Nanobody mutations against a CARD domain-containing protein

The target is a CARD domain-containing protein from Oryzias melastigma.

Target sequence: MKDHEQQNSSLHTEKLRRKRLAFIEKVSHPTLNTLLLKMCQCGVITSSEEENIRAENHRSERARLLWDTVTNKGASSILIEKLKDEDEFCFEYLILNCSQF

Starting nanobody, numbered sequentially along the chain: QVQLVESGGGLVQAGGSLRLSCTASGYISSLNILAWYRQAPGKERELVAAIFRNGRTEYADSVKGRFTISRDNTKNTVSLQMDSLKPEDTAVYYCNALRINRATADAIDFWGQGTQVTVSS

Predicted structure:
Amino acid sequence: MKDHEQQNSSLHTEKLRRKRLAFIEKVSHPTLNTLLLKMCQCGVITSSEEENIRAENHRSERARLLWDTVTNKGASSILIEKLKDEDEFCFEYLILNCSQF
Amino acid sequence: QVQLVESGGGLVQAGGSLRLSCTASGYISSLNILAWYRQAPGKERELVAAIFRNGRTEYADSVKGRFTISRDNTKNTVSLQMDSLKPEDTAVYYCNALRINRATADAIDFWGQGTQVTVSS
Repeated sequence: MKDHEQQNSSLHTEKLRRKRLAFIEKVSHPTLNTLLLKMCQCGVITSSEEENIRAENHRSERARLLWDTVTNKGASSILIEKLKDEDEFCFEYLILNCSQF
Repeated sequence: QVQLVESGGGLVQAGGSLRLSCTASGYISSLNILAWYRQAPGKERELVAAIFRNGRTEYADSVKGRFTISRDNTKNTVSLQMDSLKPEDTAVYYCNALRINRATADAIDFWGQGTQVTVSS
């Protein structure tokens, strides 16, 4: 039998990976731009980081860079909370894609 | 809690139509996402269609333009209209529902028992 702690850790990692993929797939340019502004306003990312992320013109690359920058700072929960308020569909799409496994 | 019961499966010739129905024992309006999944023999279960509380829908590419998901909150049902059926649509179809706790972002999912759809050539 798998260790309960090991099984829970693997499930958490897989759910986070699925949320990342769903975010990159479905988040819109307007939502991305709003999230960028809010992450900078709340101090999660610096003005320099915001400028670098905004310089990415392709939607999916900008989404990837935003998600990874915020996650590397341990602030994914703040990003998801702002997403929930800004784009409920995208938020629910993330949950759909991580709850099935 | 929430129980889901599918009906409407069966045998149909290619090019034909079927309508699947799923009735919920609880209030369907409290569920964030309603969906249909399918699983063919030897294959992994895959999402076919989903309908969100705001009415937005998502479809697998293989069924776009042929399948339509809908919900009726007053009858506590979610339906899948399947038109222009192909042999590759043969599978067990499962009704699924997700209740999302907005505070925790956690979800509880509910599954039906499945209904067989068989499309003959």

All structures and binding effects described here are computed, and none has been measured.

Round 1. The starting nanobody, as parent, receives p.Phe52Trp, p.Glu58Asp, p.Leu98Met and p.Ala105Leu. In CDR2, Phe52 rests against target Phe89, Glu92 and Tyr93, while Glu58 forms a salt bridge with target Lys26 and touches Phe89 and Tyr93. In CDR3, Leu98 meets target Leu96 and Ser99, and Ala105 meets Phe91. The calculation strongly disfavors the set. It cannot place the variant reliably, and no single mutation can be blamed.

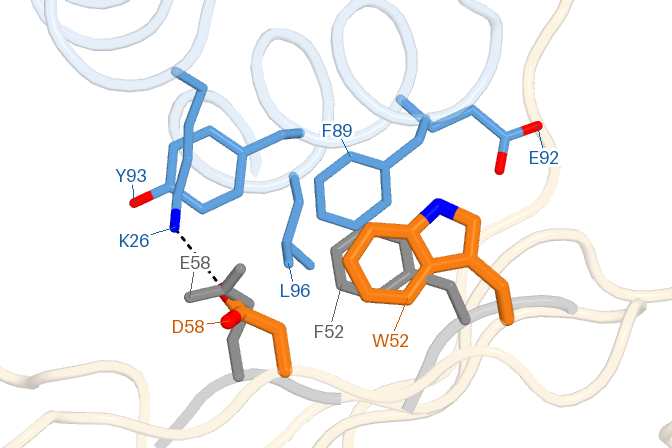
p.Phe52Trp and p.Glu58Asp near target Lys26, Phe89 and Tyr93, with old side chains gray, new ones orange and target residues blue. The close-ups each come from a single predicted structure, whose polar contacts are dashed; some don't hold up in repeat predictions, and the text doesn't count them.

Round 2. The mutations are p.Phe52Val, p.Glu58His, p.Asn96Glu and p.Asp109Ser. Beyond the same CDR2 pair, they affect CDR3's Asn96, which has no persistent contact, and Asp109, which grazes target Ser99. The predicted effect is strongly negative, with no dependable binding geometry. Losing an aromatic ring and a salt bridge together may contribute.

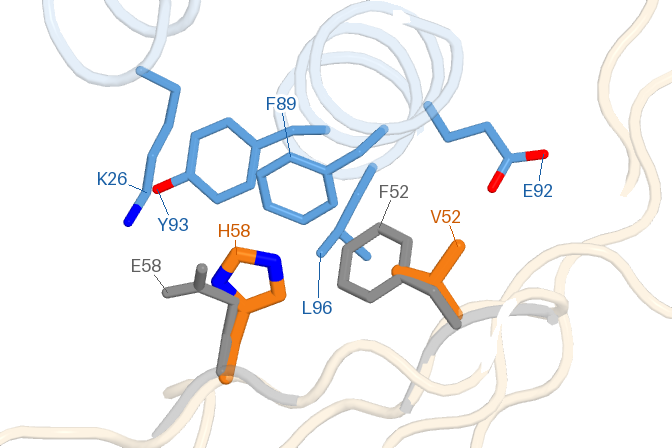
p.Glu58His and p.Phe52Val, overlaid on the parent's pose, near target Lys26, Phe89 and Tyr93.

Round 3. This variant carries p.Ile33Leu, p.Arg53Lys, p.Asn96Gly and p.Ala107Leu. Ile33 in CDR1 lies against target Glu92 and Leu96, Ala107 brushes target Ile95, and the nanobody's Arg53 and Asn96 make no lasting contact. The combination is heavily disfavored by the calculation. Its placement is too uncertain for contacts to explain why.

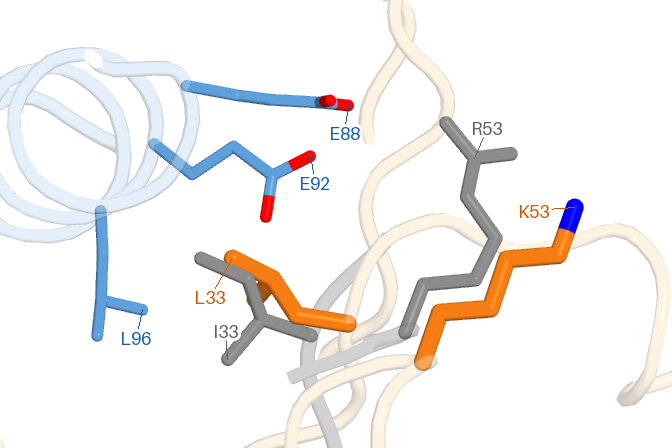
p.Ile33Leu and p.Arg53Lys with target Glu88, Glu92 and Leu96.

Round 4. A single mutation, p.Arg56Lys, replaces a CDR2 arginine that leans on target Phe89. The predicted effect is essentially neutral, so the parent stays. Lysine keeps that contact, although the nanobody's Glu58 loses its own with Phe89. Arginine's guanidinium group seems to offer nothing special here.

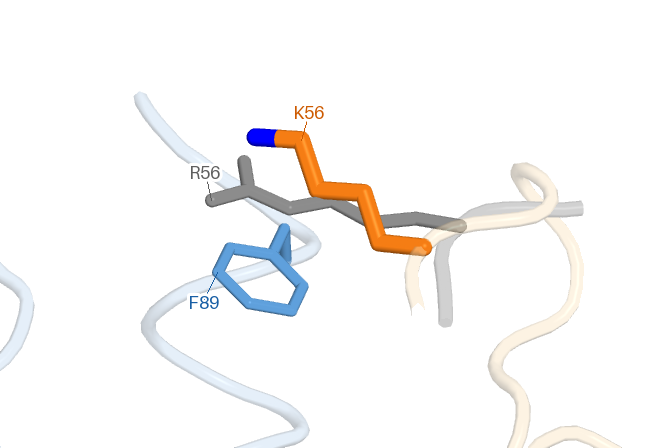
p.Arg56Lys beside target Phe89.

Round 5. Here p.Arg56Asn joins p.Ala105Phe, at positions touching target Phe89 and Phe91 respectively. The calculation disfavors the pair. Asn56 still meets Phe89, and Phe105 reaches target Ile80, Glu81 and Lys84 as well as Phe91. However, the nanobody's Arg102 loses its backbone hydrogen bond to target Lys84 and its salt bridge with Asp85, and Glu58 leaves Phe89. The added ring may gain contact at the expense of its loop neighbors.

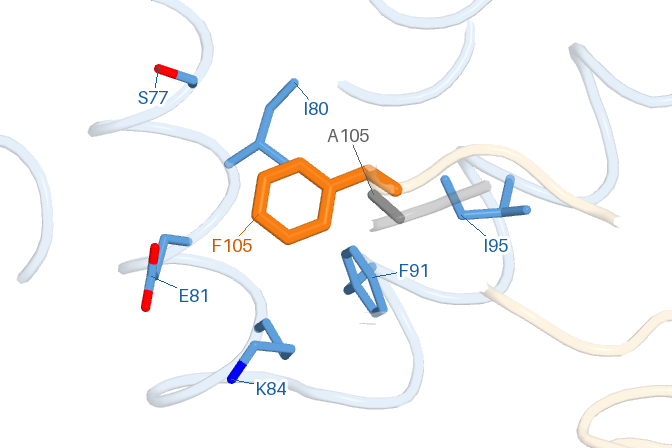
p.Ala105Phe with target Ile80, Glu81, Lys84 and Phe91.

Round 6. With p.Phe52Arg and p.Glu58Asp, both mutations fall on residues facing target Phe89 and Tyr93, with Glu58 also paired to Lys26. The predicted effect is sharply negative, and no credible complex emerges. A charged arginine may suit this aromatic patch poorly, though the shorter acid could share the blame.

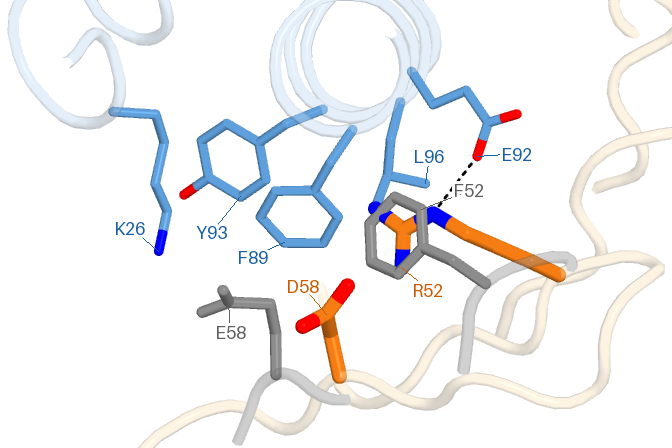
p.Phe52Arg and p.Glu58Asp near target Lys26, Phe89 and Tyr93.

Round 7. The pair p.Glu58Ser and p.Asn96Thr replaces the partner of target Lys26 and a CDR3 residue without regular contacts. The calculation finds little difference, and the parent is kept. Ser58 only skims target Lys26 and Tyr93, Thr96 stays unengaged, and the nanobody's Trp111 picks up target Gln100. The salt bridge appears dispensable in this setting.

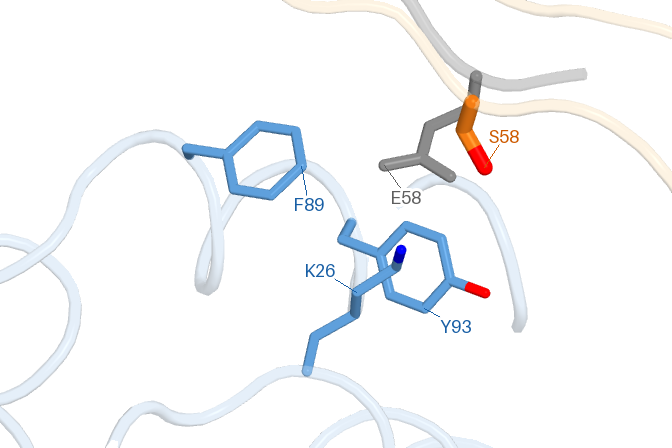
p.Glu58Ser with target Lys26, Phe89 and Tyr93.

Round 8. Next come p.Phe52Tyr, at the ring facing target Phe89, Glu92 and Tyr93, and p.Arg53Ile, at a neighbor with no stable contact. This variant is strongly disfavored by the calculation, which finds no trustworthy pose. There may be no room for even a hydroxyl on the ring, but the loss of Arg53 could also matter.

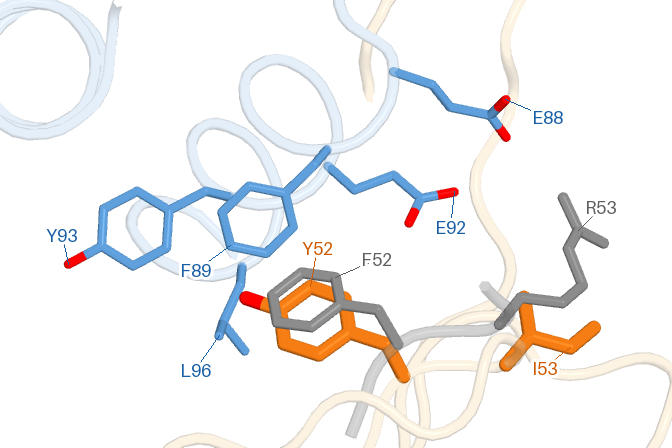
p.Phe52Tyr and p.Arg53Ile near target Glu88, Phe89, Glu92 and Tyr93.

Round 9. The mutations are p.Asn32Asp, p.Ile33Val, p.Phe52Leu and p.Ile100Leu. All the original residues touch target Glu92, Asn32 through a hydrogen bond. Ile33 also meets target Leu96, Phe52 the Phe89 and Tyr93 rings, and Ile100 Phe91 and Ile95. A large negative effect is predicted, and the binding mode is unresolved. Asp32 could repel Glu92 while the other mutations disturb the nonpolar fit.

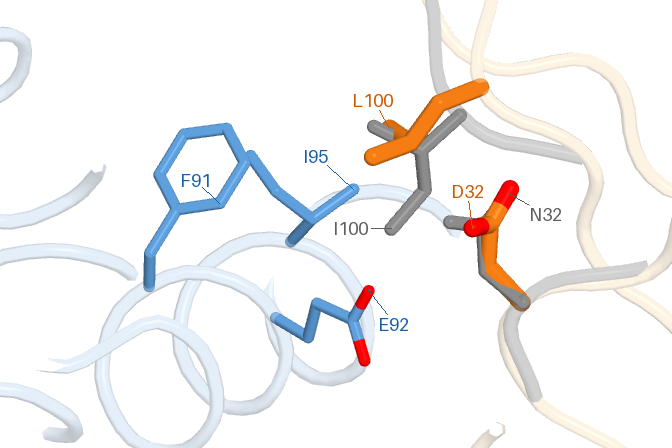
p.Ile100Leu and p.Asn32Asp, overlaid on the parent's pose, with target Phe91, Glu92 and Ile95.

Round 10. This round combines p.Asn54Lys and p.Arg102Tyr. Asn54 in CDR2 just reaches target Phe89. Arg102 in CDR3 forms salt bridges with target Asp85 and Glu88 and a backbone hydrogen bond to Lys84, but also lies against that lysine, close to its like charge. The calculation favors the pair, which becomes the parent.

Lys54 now pairs with target Glu88, while Tyr102 lies against Lys84, Phe91 and Glu92 and hydrogen-bonds to Glu92. The nanobody also gains a backbone hydrogen bond from Ala105 to target Lys19, a salt bridge from Asp106 to Lys15 and contact from Trp111 to Gln100. Asn32 loses its bond to Glu92, and Ile100 leaves Phe91. Plausibly, the mutations together keep a positive partner for Glu88 while easing repulsion at Lys84.

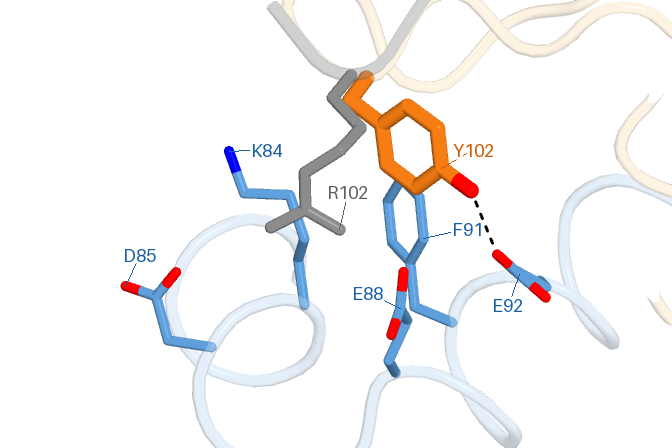
p.Arg102Tyr with target Lys84, Asp85, Glu88, Phe91 and Glu92.

Round 11. The new parent receives p.Tyr102Arg and p.Ala105Phe. Both old residues touch target Phe91; Tyr102 also engages Lys84 and Glu92, and the Ala105 backbone bonds to Lys19. The predicted effect is negative. Arg102 regains its links to target Lys84 and Glu88, and Phe105 spreads toward Ile80, but the Lys19 and Lys15 links disappear, along with the tyrosine's hydrogen bond. Recovered nanobody contacts, including Asn32 to target Glu92, apparently do not compensate.

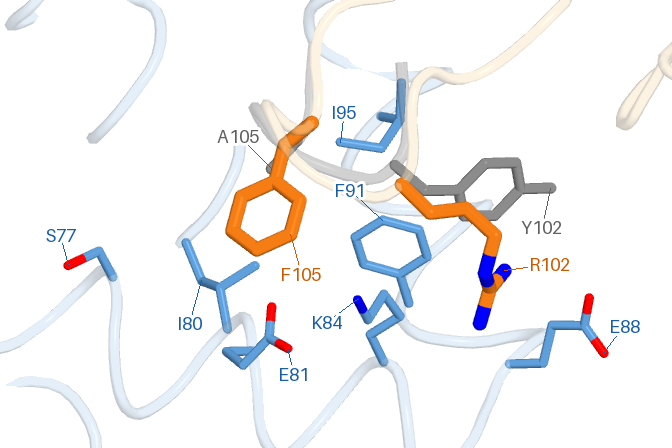
p.Tyr102Arg and p.Ala105Phe with target Ile80, Lys84, Glu88 and Phe91.

Round 12. On its own, p.Asp109Gln changes a CDR3 residue in only glancing contact with target Ser99. It is favored by the calculation and carried forward. Gln109 settles against Ser99 and hydrogen-bonds to its backbone, although the nanobody's Tyr102 loses packing against target Glu92 and Trp111 leaves Gln100. The longer, neutral side chain probably reaches a backbone group that aspartate could not use.

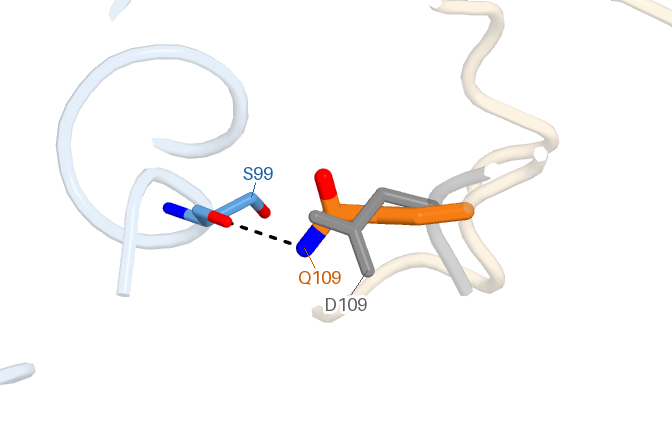
p.Asp109Gln beside target Ser99.

Round 13. The set is p.Asn32Gln, p.Arg56Gly, p.Thr57Ile and p.Thr104Arg. Asn32 now only brushes target Glu92, Arg56 rests on target Phe89, and neither threonine has a lasting contact. The predicted effect is positive, and the whole set enters the parent. The contacts do not explain the gain. Gln32 and Gly56 touch the target only lightly, Ile57 and Arg104 remain unengaged, and the nanobody's Asp106 loses its salt bridge with target Lys15.

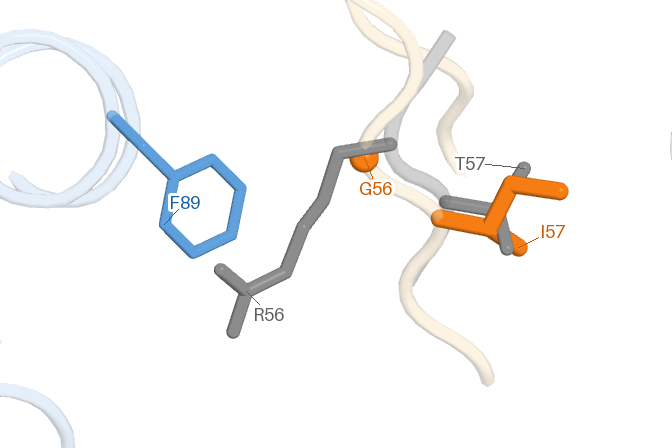
p.Arg56Gly and p.Thr57Ile near target Phe89.

Round 14. The lone mutation p.Ile33Lys puts a charge where isoleucine lies against target Glu92 and Leu96. The calculation strongly disfavors it. Lys33 hardly reaches Leu96, and the nanobody's Phe52 loses target Phe89, Glu92 and Tyr93, even as Gln32 gains Leu96 and Lys54 gains a salt bridge with Glu92. Ile33 likely supplies a nonpolar shape that helps seat Phe52.

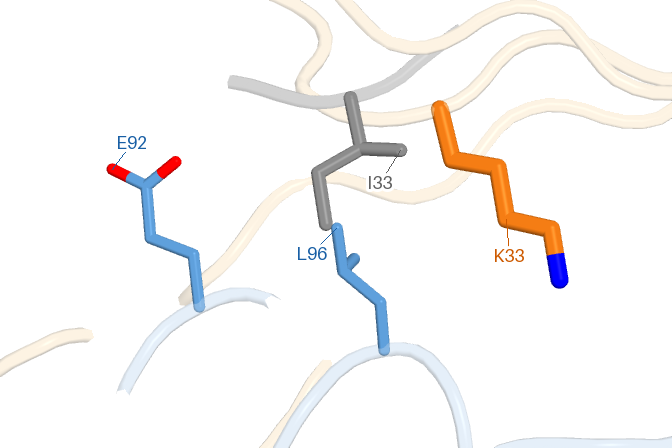
p.Ile33Lys with target Glu92 and Leu96.

Round 15. This variant has p.Phe52Asn, p.Ile100Trp, p.Tyr102Val and p.Ala107Phe. In the parent, Phe52 covers target Phe89, Glu92 and Tyr93, Ile100 meets Glu92 and Ile95, and Ala107 skims Ile95 and Ser99. Tyr102 rests against target Lys84 and Phe91 and hydrogen-bonds to Glu88 and Glu92. The predicted effect is severely negative. No convincing pose is found, perhaps because rings are removed from established contacts while bulk is added elsewhere.

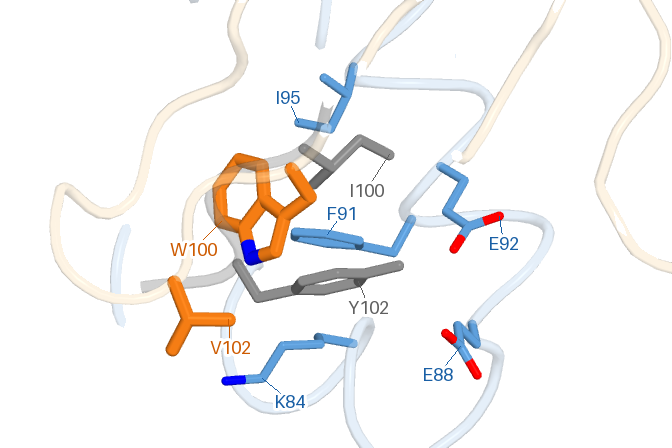
p.Ile100Trp and p.Tyr102Val, overlaid on the parent's pose, with target Glu88, Phe91, Glu92 and Ile95.

Round 16. Within CDR3, p.Ile100Phe is paired with p.Asp106Asn. Ile100 contacts target Glu92 and Ile95, and Asp106 grazes Ile95. The calculation disfavors them by a wide margin. Phe100 adds target Phe91 and Asn106 remains marginal, but the nanobody's Ile33 loses contact with target Glu92, and Tyr102 loses its hydrogen bond there. The larger ring may crowd its neighbors, although its effect is not isolated.

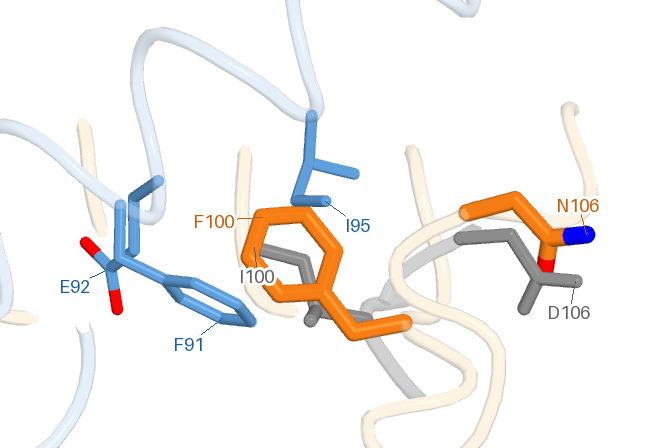
p.Ile100Phe and p.Asp106Asn with target Phe91, Glu92 and Ile95.

Round 17. Lysines enter through p.Leu98Lys and p.Tyr102Lys. Leu98 currently lies against target Ile95 and Leu96, and Tyr102 spans target Lys84, Glu88, Phe91 and Glu92. The predicted effect is negative. Lys98 trades Ile95 for Ser99, while Lys102 forms a salt bridge with Glu88 but gives up Phe91 and Glu92. The nanobody's Leu47 and Ala50 gain target Leu96, and Ile33 loses Glu92. The new charge pair seems insufficient to replace the lost packing and hydrogen bonds.

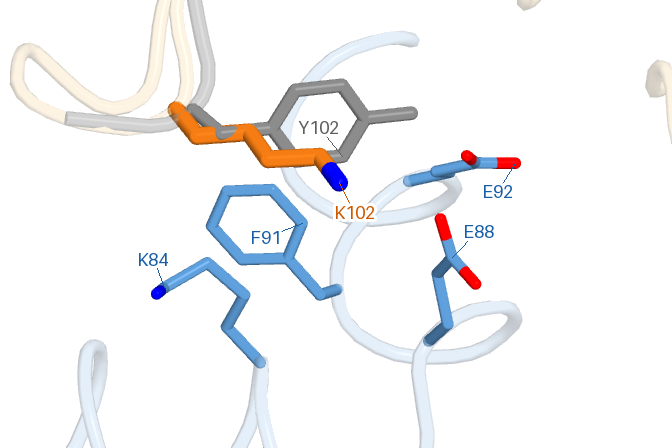
p.Tyr102Lys with target Lys84, Glu88, Phe91 and Glu92.

Round 18. Here p.Glu58Gly removes the side chain touching target Lys26, Phe89 and Tyr93, and p.Tyr102Phe removes the hydroxyl beside target Glu88 and Glu92. The pair is strongly disfavored by the calculation. Gly58 makes no sustained contact, and Phe102 lies against target Lys84, Glu88 and Phe91 without hydrogen bonding. Since serine was tolerated at position 58, the missing hydroxyl is a reasonable suspect, though glycine could also loosen CDR2.

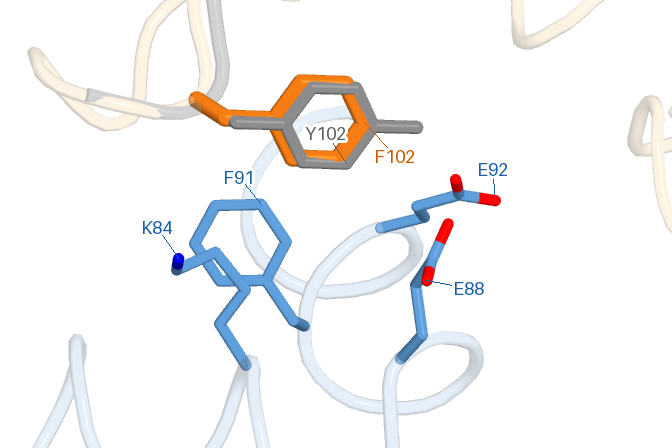
p.Tyr102Phe with target Lys84, Glu88, Phe91 and Glu92.

Round 19. The single mutation p.Tyr102Leu replaces the tyrosine that rests against target Lys84 and Phe91 and bonds to Glu88 and Glu92. A large negative effect is predicted. Leu102 keeps Lys84 and Phe91, and the nanobody's Ile100 regains Phe91, but the hydrogen bonds are gone. Nonpolar contact alone appears inadequate here.

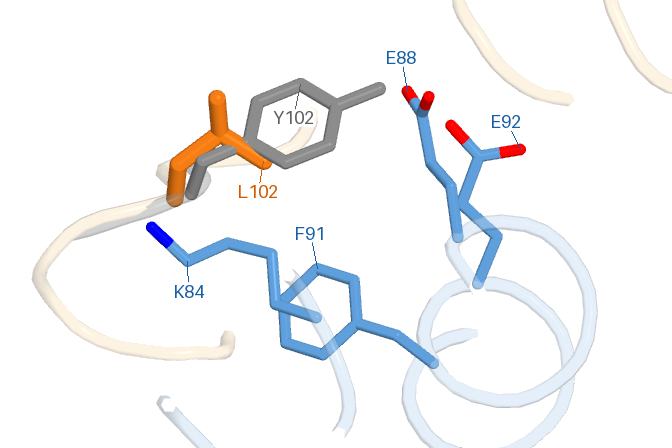
p.Tyr102Leu with target Lys84, Glu88, Phe91 and Glu92.

The best design is the parent formed in round 13, carrying p.Asn32Gln, p.Asn54Lys, p.Arg56Gly, p.Thr57Ile, p.Arg102Tyr, p.Thr104Arg and p.Asp109Gln. The calculation strongly favors it over the starting nanobody, with moderate confidence in the modelled interface.

Final sequence: QVQLVESGGGLVQAGGSLRLSCTASGYISSLQILAWYRQAPGKERELVAAIFRKGGIEYADSVKGRFTISRDNTKNTVSLQMDSLKPEDTAVYYCNALRINYARADAIQFWGQGTQVTVSS

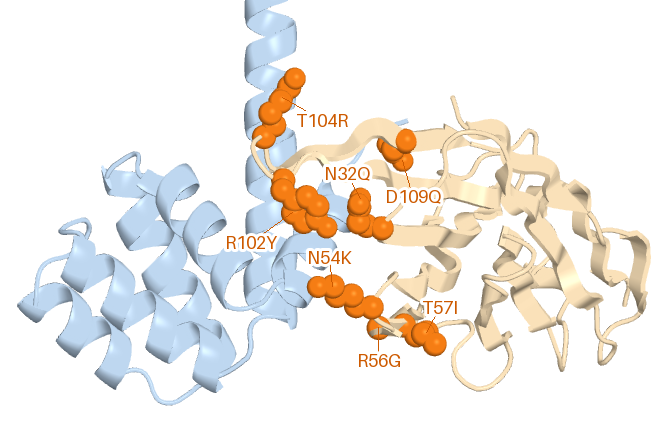
The final complex, with the target pale blue, the nanobody pale orange and side chains that differ from the start as orange spheres.

The predictions favor a binder that covers the target's helical surface from Lys84 to Leu96 with fitted nonpolar side chains and well-placed polar groups. On the nanobody, that means Ile33, Leu98 and Ile100 against target Glu92, Ile95 and Leu96, and Phe52 against Phe89 and Tyr93. Every variant replacing Phe52 fares far worse, though always with other mutations present. Position 102 appears to want tyrosine, with a ring for target Lys84 and Phe91 and a hydroxyl for Glu88 and Glu92.

Around this core, the predictions favor glutamine at nanobody position 109 for target Ser99 and, in combination with Tyr102, lysine at 54 for target Glu88. The nanobody's Glu58 pairs with target Lys26 but seems replaceable by serine, and position 56 needs no large side chain. They weigh against lysine at 33 and leucine at 102 and, less conclusively, against a charge at 98 or bulky rings at 100 and 105, where an added contact tends to come with the loss of others.